A lone tyrosine at the end of a helix, in a site rich in glutamates, was the landmark for this antibody Fv on its target, the uncharacterized protein MJ0123 from Methanocaldococcus jannaschii. Nothing here was measured: all structures and binding effects were computational predictions.

Target sequence: MKINENKKDIKDIVNEILISLNINESINIEIKPMKQKIASFSFKTKTLRLNKYVVENFDEELLHYIILHELIHFKIKSINHGIKFENELRNYFSKNECDEIELKIIQKLI

Starting design: VH: EVQLVQSGAEVKKPGESLKISCKGSGYTFTRSYIGWVRQMPGKGLEWMGIINPSSSTTRYSPSFQGQVTISADKSISTAYLQWSSLKASDTAMYYCARYLSRSPYGRYFDYWGQGTLVTVSS VL: QSVLTQPPSVSGAPGQRVTISCTGSSSNIGGGQFVHWYQQLPGTAPKLLIYGDNQRPSGVPDRFSGSKSGTSASLAITGLQSEDEADYYCQSSDGSGDYIVFGGGTKLTVL

The predicted pose of the binder on its target:
């Protein structure tokens, strides 16, 4: 398992995003094999879960997008991708940039 | 120290082509966008477009889409703004600026080039 | 018309306080997008003055401050000095984030 090589980089990415979103609460980070998701966030346990394959095989830009996407849900306390979610995301990624990144993610999963 | 150094002033005639440059130093060129901003004489700042130097992906203001070409050569840390056929109305100051993509405080232009004055007259 | 509206000019006497407004809409400033400010001294390139609504870069005096409320942002300059005579621009983006938007600019005159 290559977690130690990526864990330092992952913690740095997560900390930068927590600052970006002005999140003062601590969260747990788990890197695990996942069958159907690339990432998730549990509100109950305040846990960010990242797919082990994703952490090991995706570049920093894709990881940043994936982690930001999950942590916005924590900031706004909602699982919905409505206007409040989109407004938060738009400070960091434009609509076109999101489309480009999501295509890259799809391509790496096939 | 971060610096953006632009090519020198240009005096051109309508219909001529032009390519001006913006060379970045003091940072990793491919980790930030470069934006181009027009300022017509006595007027405000107008965003023209941005380029991601790592991917060469561009995004243009609707007012400038199809009017100019933005490009970059990441091997020499240089961005370009290009016209295929200049008009007198292209007379303006043109700035390049570094556009931060991953700041905790959003996305903004933190360093600016000195400007390139382009004069287009008969 | 600019998506971000600034007064064309403001003026103040030395030592006074002035404010410059930047008014957007519910889709940009009102949606929580950051507002950034640039100072352009006569004959020079713009320079970053305030970022992220209220953050000052190193070297910018604390008499410059930014704030944001509702659909508007404001730049305040206290202890006004003759060297503050410049054009000031706010910047944000449109609602999609695809288009970068500058305000129309405000000329500050020190009397």
């Amino acid at each position: 398992m290559k977690i130690n090589e990526n864990k330092k980089d992952i913690k740095d990415i997560v900390n930068e995003i927590l600052i970006s979103l002005n999140i003062n609460e601590s969260i747990n980070i788990e890197i695990k094999p996942m069958k159907q998701k690339i990432a998730s966030f549990s509100f109950k346990t305040k846990t960010l879960r990242l797919n082990k394959y994703v952490v090991e095989n995706f570049d920093e830009e894709l990881l940043h997008y994936i982690i930001l996407h999950e942590l916005i849900h924590f900031k706004i306390k909602s699982i919905n991708h409505g206007i409040k979610f989109e407004n938060e995301l738009r400070n960091y990624f434009s609509k076109n940039e999101c489309d480009e990144i999501e295509l890259k993610i799809i391509q790496k999963l096939i | 120290e971060v610096q953006l150094v632009q090519s020198g002033a240009e005096v051109k005639k309508p219909g001529e082509s032009l390519k001006i440059s913006c060379k970045g130093s003091g940072y990793t060129f491919t980790r930030s966008y470069i934006g181009w901003v027009r300022q017509m004489p006595g007027k405000g700042l107008e965003w023209m477009g941005i380029i991601n130097p790592s991917s060469s992906t561009t995004r243009y203001s609707p007012s400038f889409q199809g009017q100019v070409t933005i490009s970059a050569d990441k091997s020499i840390s240089t961005a370009y703004l290009q016209w295929s056929s200049l008009k007198a109305s292209d007379t303006a100051m043109y700035y390049c600026a570094r556009y931060l993509s991953r700041s905790p405080y959003g996305r903004y232009f933190d360093y600016w080039g000195q400007g390139t004055l382009v004069t287009v007259s008969s | 018309q600019s998506v971000l509206t600034q007064p064309p000019s403001v003026s103040g006497a030395p030592g006074q306080r002035v404010t410059i407004s930047c008014t957007g809409s519910s889709s940009n400033i009102g949606g929580g997008q950051f507002v950034h400010w640039y100072q352009q001294l006569p004959g020079t390139a713009p320079k970053l003055l305030i970022y992220g609504d209220n953050q000052r870069p190193s070297g910018v005096p604390d008499r410059f401050s930014g704030s944001k409320s509702g659909t508007s942002a404001s730049l305040a300059i206290t202890g006004l000095q003759s060297e503050d005579e410049a054009d000031y621009y706010c910047q944000s983006s449109d609602g999609s984030g695809d288009y970068i938007v500058f305000g129309g600019g405000t000329k500050l005159t020190v009397l």

Numbering runs sequentially along each chain, without an antibody scheme. Binder residues are marked heavy or light, and all others belong to the target.

In the starting model, that tyrosine, Tyr92, met heavy Pro104, heavy Arg107 and light Phe34. Nearby Glu97 formed salt bridges with heavy Arg59 and heavy Arg107, while light CDR1 lay against Asn91. Each mutant was compared with the working design, the best one up to that point.

With heavy Y99R, in CDR3, the modelled interface improved, and the mutant became the working design. The tyrosine had made no consistent contact, whereas arginine formed a salt bridge with Glu97 and a hydrogen bond to the Tyr92 backbone. Its long, positive side chain probably suited these neighbouring acceptors. The pose also shifted: heavy Arg59 left Glu97, and heavy Asn52 and heavy Ser55 gained hydrogen bonds to Glu100.

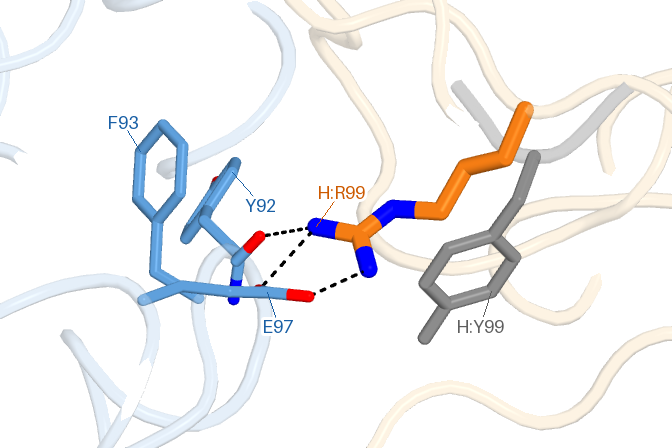
Heavy Y99R with the old binder laid onto the new pose, showing the old side chain in gray, the new one in orange, and target Tyr92, Phe93 and Glu97 in blue. These views use one predicted model apiece and draw its polar contacts as dashes; the text follows the consensus of the predictions, so the two can differ.

Heavy R31T with heavy Y105S scored about level with the working design and was not kept. In CDR1, heavy Arg31 gave up a salt bridge with Glu60, and in CDR3 the serine only grazed Ser20, where the tyrosine had packed. A new hydrogen bond from heavy Ser103 to the Tyr92 backbone may have offset those losses.

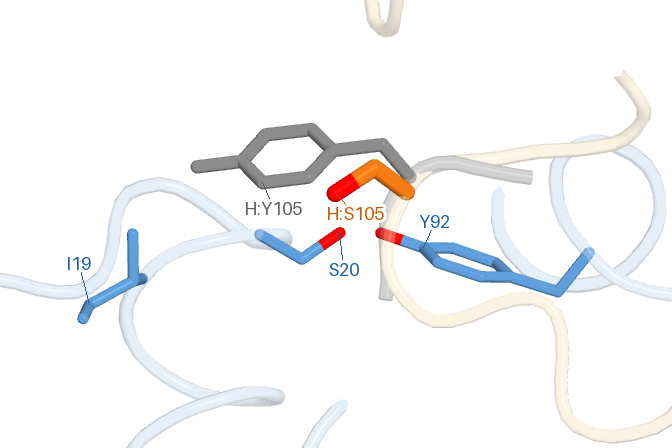
Heavy Y105S beside target Ile19, Ser20 and Tyr92.

The mutant combining heavy T57H and heavy Y105Q ranked lower. The CDR2 histidine kept the threonine's packing against Glu100 and added a hydrogen bond, but the glutamine made only faint contact with Glu16 and Ser20. Lost ring packing was an incomplete explanation, since serine at that position had been tolerated in the previous pair.

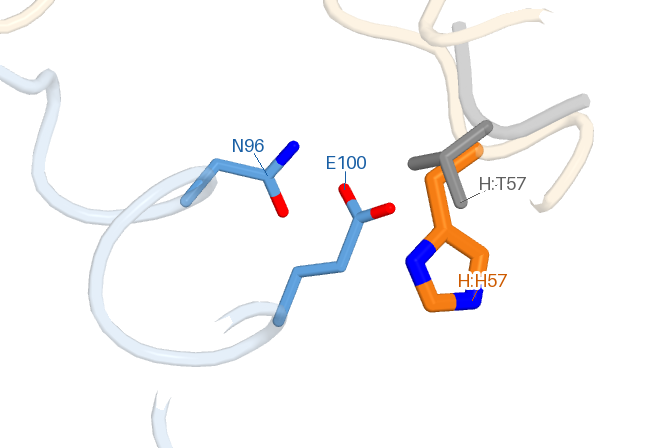
Heavy T57H near target Asn96 and Glu100.

Heavy R99L was predicted to destabilize the complex severely. No reliable pose emerged, so the leucine's contacts could not be assigned. Leucine could supply neither the salt bridge to Glu97 nor the side-chain hydrogen bond to the Tyr92 backbone. Together with the earlier tyrosine, it suggested that this position needed charge and reach more than bulk.

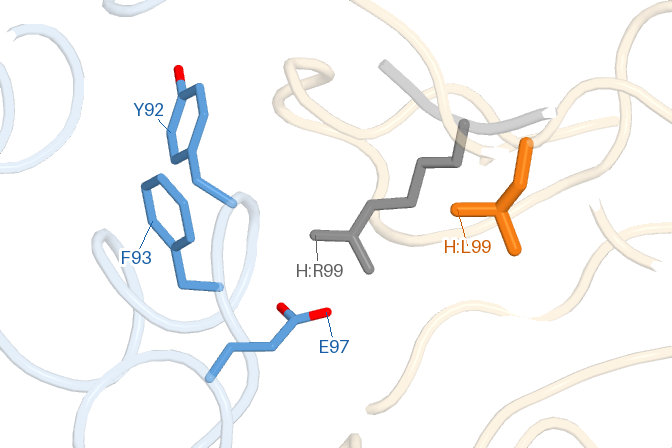
Heavy R99L with target Tyr92, Phe93 and Glu97.

Heavy S103K, also in CDR3, scored below the working design. Serine had brushed His64 and Tyr92, and lysine merely brushed His64, finding no acidic partner. Heavy CDR1 gained hydrogen bonds, but heavy Pro104 lost its contacts with Glu16 and Ser20, so the longer side chain may have disturbed how the loop sat.

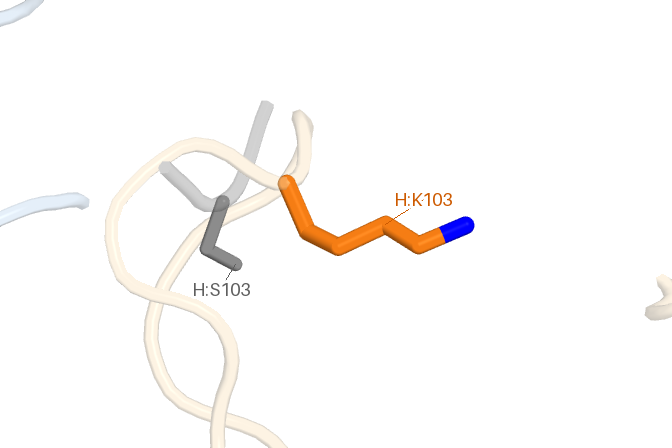
Heavy S103K, with no target residue close enough to be drawn.

Paired together, heavy Y33R and heavy R102G were inferior by the score. The new CDR1 arginine replaced a hydrogen bond to Glu61 with salt bridges to Glu61, Glu97 and Glu100. In CDR3, however, glycine offered just a backbone hydrogen bond to His64, where heavy Arg102 had packed against Ile13 and His64 and paired with Glu16 and Glu60. That loss may have outweighed the gain, though neither mutation was tested alone.

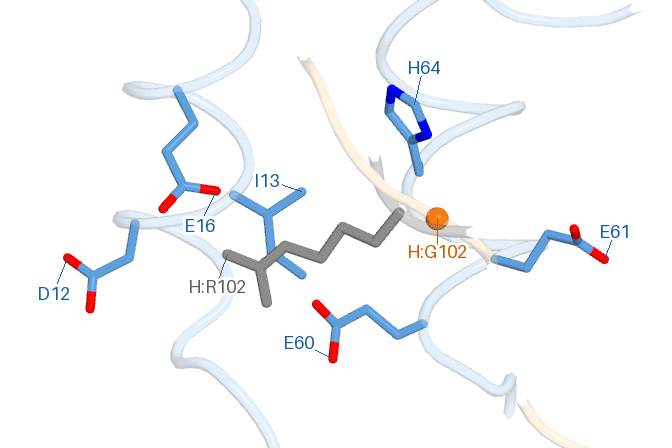
Heavy R102G among target Asp12, Ile13, Glu16, Glu60, Glu61 and His64.

The mutant combining heavy Y105F and light G31A ranked higher, and both mutations were carried forward. Heavy Phe105 packed against Ile19 as well as Ser20, plausibly because a ring without the hydroxyl better suited the nonpolar isoleucine. In light CDR1, alanine just reached Asn87, where glycine had made no lasting contact. The contribution of each mutation remained unresolved.

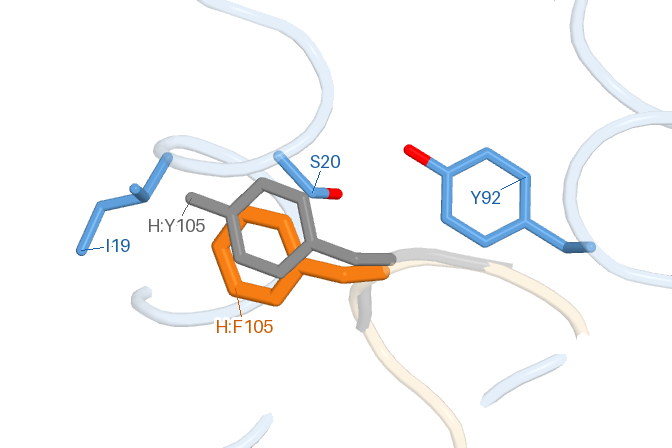
Heavy Y105F beside target Ile19, Ser20 and Tyr92.

Light Q33A left the ranking essentially unchanged, and the glutamine stayed. It had packed against Asn91 from CDR1, while alanine hardly reached that residue. Heavy Arg31 also lost its salt bridge to Glu60, and heavy Arg107 its packing against Phe93 and Ser94. These contacts apparently mattered little in this setting.

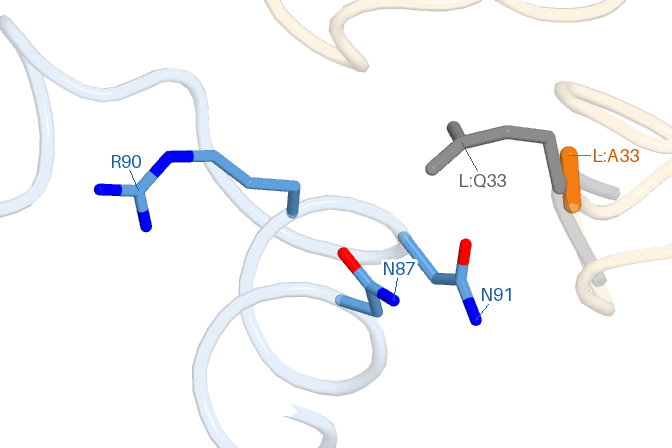
Light Q33A near target Asn87, Arg90 and Asn91.

With heavy N52L and heavy G106H, the modelled interface deteriorated sharply, and the binder could not be placed with confidence. Leucine removed the CDR2 amide that had hydrogen-bonded to Glu100. Histidine added bulk at a CDR3 glycine lying close to Asn91 and Tyr92. Lost polarity, crowding or a strained loop could each have been responsible.

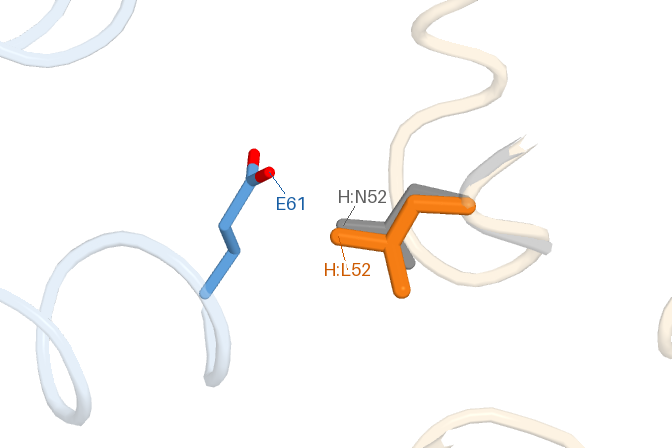
Heavy N52L near target Glu61, with the old binder laid onto the new pose.

Heavy R31K ranked alongside the working design and was not adopted. Arginine had formed salt bridges with Glu5 and Glu60, whereas lysine only skimmed Glu60. Meanwhile heavy Tyr27 settled against Glu5 and heavy Thr57 hydrogen-bonded to Glu100. As with the earlier threonine, the salt bridges from this position seemed dispensable.

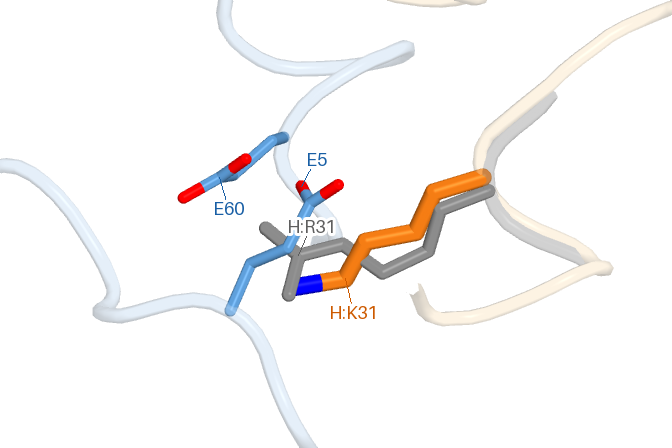
Heavy R31K with target Glu5 and Glu60.

Light F34Q was predicted to destabilize the complex. The CDR1 glutamine preserved both the backbone hydrogen bond and the packing with Asn91, but lost the phenylalanine's packing against Tyr92. A polar amide was probably a poorer neighbour for that ring. Heavy Arg102 also lost its contacts with Ile13 and Glu16.

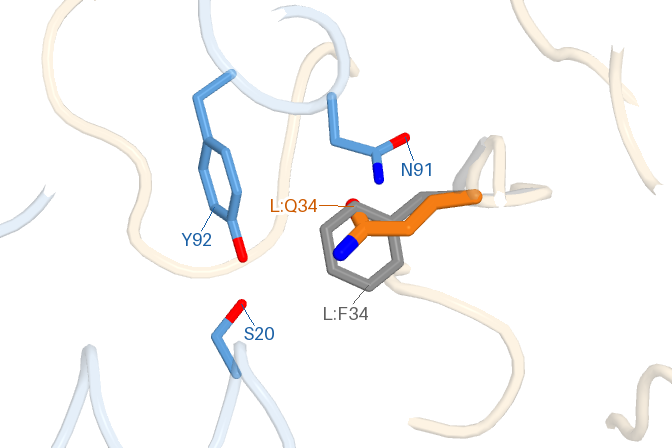
Light F34Q beside target Ser20, Asn91 and Tyr92.

Heavy R107Q scored above the working design and replaced it. The CDR3 arginine had hydrogen-bonded to the Arg90 backbone and packed along Tyr92, Phe93 and Ser94, while glutamine touched that stretch only lightly. These local contacts did not explain the gain. The smaller, neutral residue may have let CDR2 settle, since heavy Arg59 now engaged Ser94 and heavy Thr57 hydrogen-bonded to Glu100, although some contacts with Ile13, Glu60 and Glu61 disappeared.

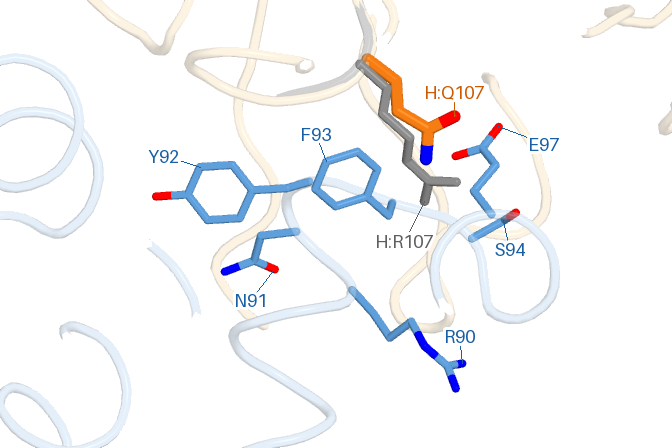
Heavy R107Q along target Arg90, Asn91, Tyr92, Phe93, Ser94 and Glu97.

Heavy S101W plus heavy R102K made no clear difference to the score, and neither was retained. Tryptophan traded the serine's hydrogen bond to Glu61 for packing against it. Lysine kept the Glu60 salt bridge and the His64 packing, but lost Glu16 and sat near the like charge of Lys8. A long cation seemed able to do much of the arginine's job.

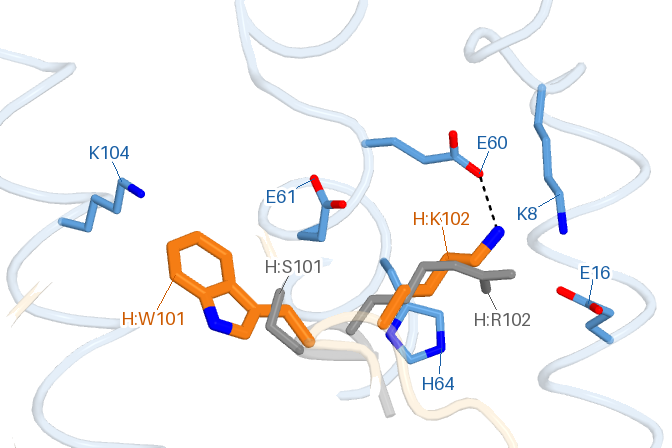
Heavy R102K and heavy S101W among target Lys8, Glu16, Glu60, Glu61, His64 and Lys104.

With heavy S101Y, the modelled interface held about steady, so the working design stood. Again an aromatic ring lay against Glu61 in place of the serine's hydrogen bond. Heavy Pro104 gained a backbone hydrogen bond to Ser20 as heavy Arg102 lost its own to His64, suggesting a roughly even exchange.

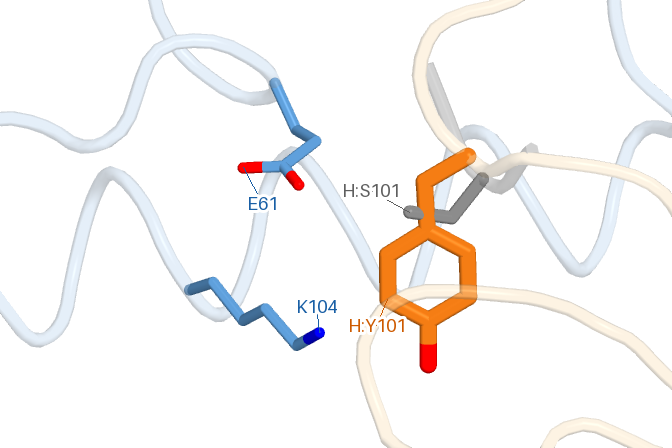
Heavy S101Y near target Glu61 and Lys104.

Heavy R102G with light Q33F ranked lower. Glycine kept the backbone hydrogen bond to His64 but surrendered the salt bridges to Glu16 and Glu60, along with the arginine's packing. Light Phe33 rested against Arg90 and Asn91, to which glutamine had hydrogen-bonded. Both mutants containing heavy Gly102 had now fallen behind, which implicated the missing side chain without isolating it.

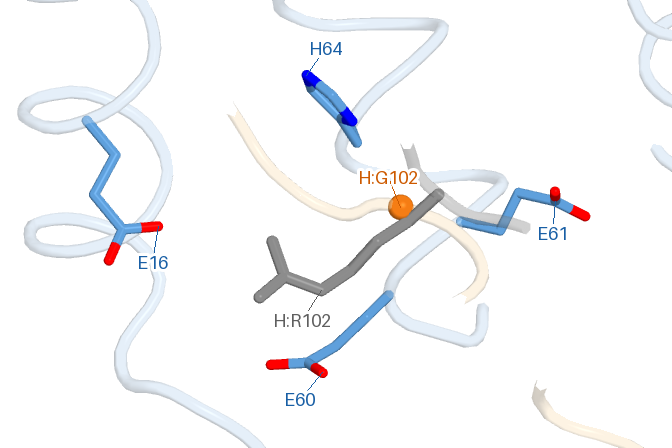
Heavy R102G with target Glu16, Glu60, Glu61 and His64.

The combination of heavy N52M and light G95W was inferior by the score. Methionine lost the asparagine's hydrogen bond to Glu100, and heavy Thr57 let go of that glutamate too. The light CDR3 tryptophan only grazed Asn87 and Arg90, adding little over glycine. The result fitted a preference for a polar donor at heavy position 52, though both nonpolar replacements had come with a second mutation.

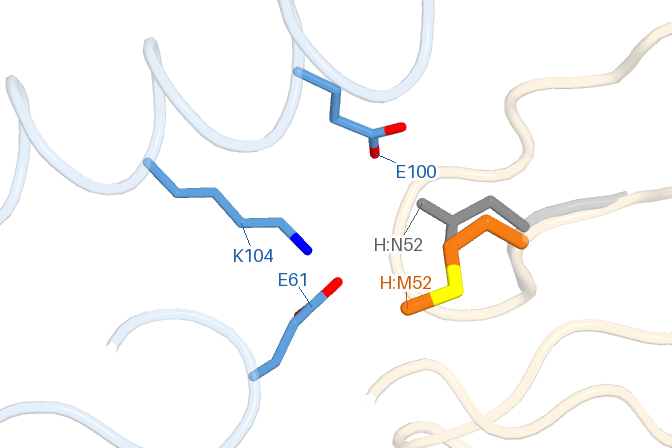
Heavy N52M near target Glu61, Glu100 and Lys104.

Light F34I scored on a par with the working design and was not carried forward. Isoleucine lost the ring's contact with Ser20, but still packed against Asn91 and Tyr92 and made a backbone hydrogen bond to Asn91. Set beside the glutamine result, this suggested that nonpolar contact with Tyr92 mattered more than aromaticity.

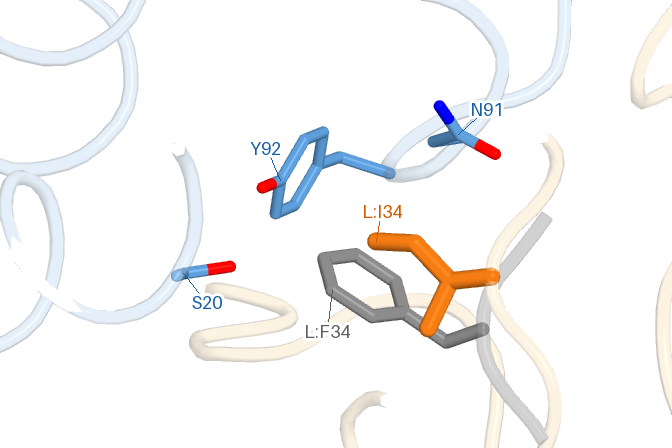
Light F34I beside target Ser20, Asn91 and Tyr92.

The best design overall carried heavy Y99R, heavy Y105F, heavy R107Q and light G31A. It ranked far higher than the start, and its interface was predicted with confidence.

Final design: VH: EVQLVQSGAEVKKPGESLKISCKGSGYTFTRSYIGWVRQMPGKGLEWMGIINPSSSTTRYSPSFQGQVTISADKSISTAYLQWSSLKASDTAMYYCARRLSRSPFGQYFDYWGQGTLVTVSS VL: QSVLTQPPSVSGAPGQRVTISCTGSSSNIGAGQFVHWYQQLPGTAPKLLIYGDNQRPSGVPDRFSGSKSGTSASLAITGLQSEDEADYYCQSSDGSGDYIVFGGGTKLTVL

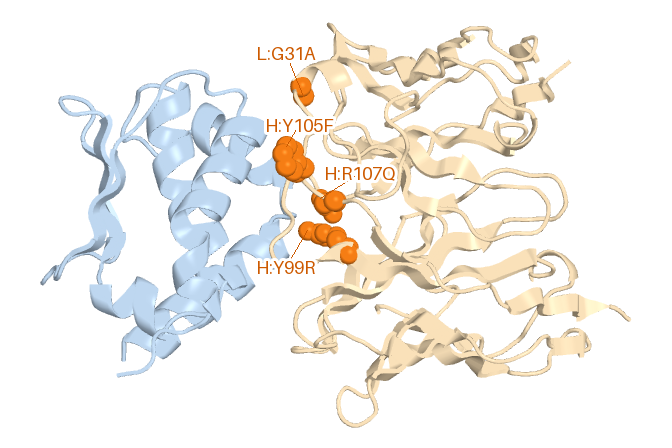
The whole final complex, with the target in pale blue, the binder in pale orange and the side chains that differ from the start as orange spheres.

For this target, the predictions favored positive charge placed where it could reach a glutamate. The clearest case was heavy Arg99, linking Glu97 and the Tyr92 backbone. Paired mutations also pointed to a long cation at heavy position 102, beside Glu60 and His64, and to a hydrogen-bond donor at heavy position 52, which held Glu100 together with heavy Ser55 and heavy Thr57.

Around those polar anchors, the models preferred phenylalanine or isoleucine at light position 34 against Tyr92, and glutamine over arginine at heavy position 107. Heavy Phe105 against Ile19 and Ser20 belonged to a favored pair, while heavy positions 31 and 101 tolerated some variety. The changes to avoid, by these predictions, were leucine or tyrosine at heavy 99, lysine at heavy 103 and glutamine at light 34. Less certainly, the same went for glycine at heavy 102, nonpolar residues at heavy 52 and added bulk at heavy 106.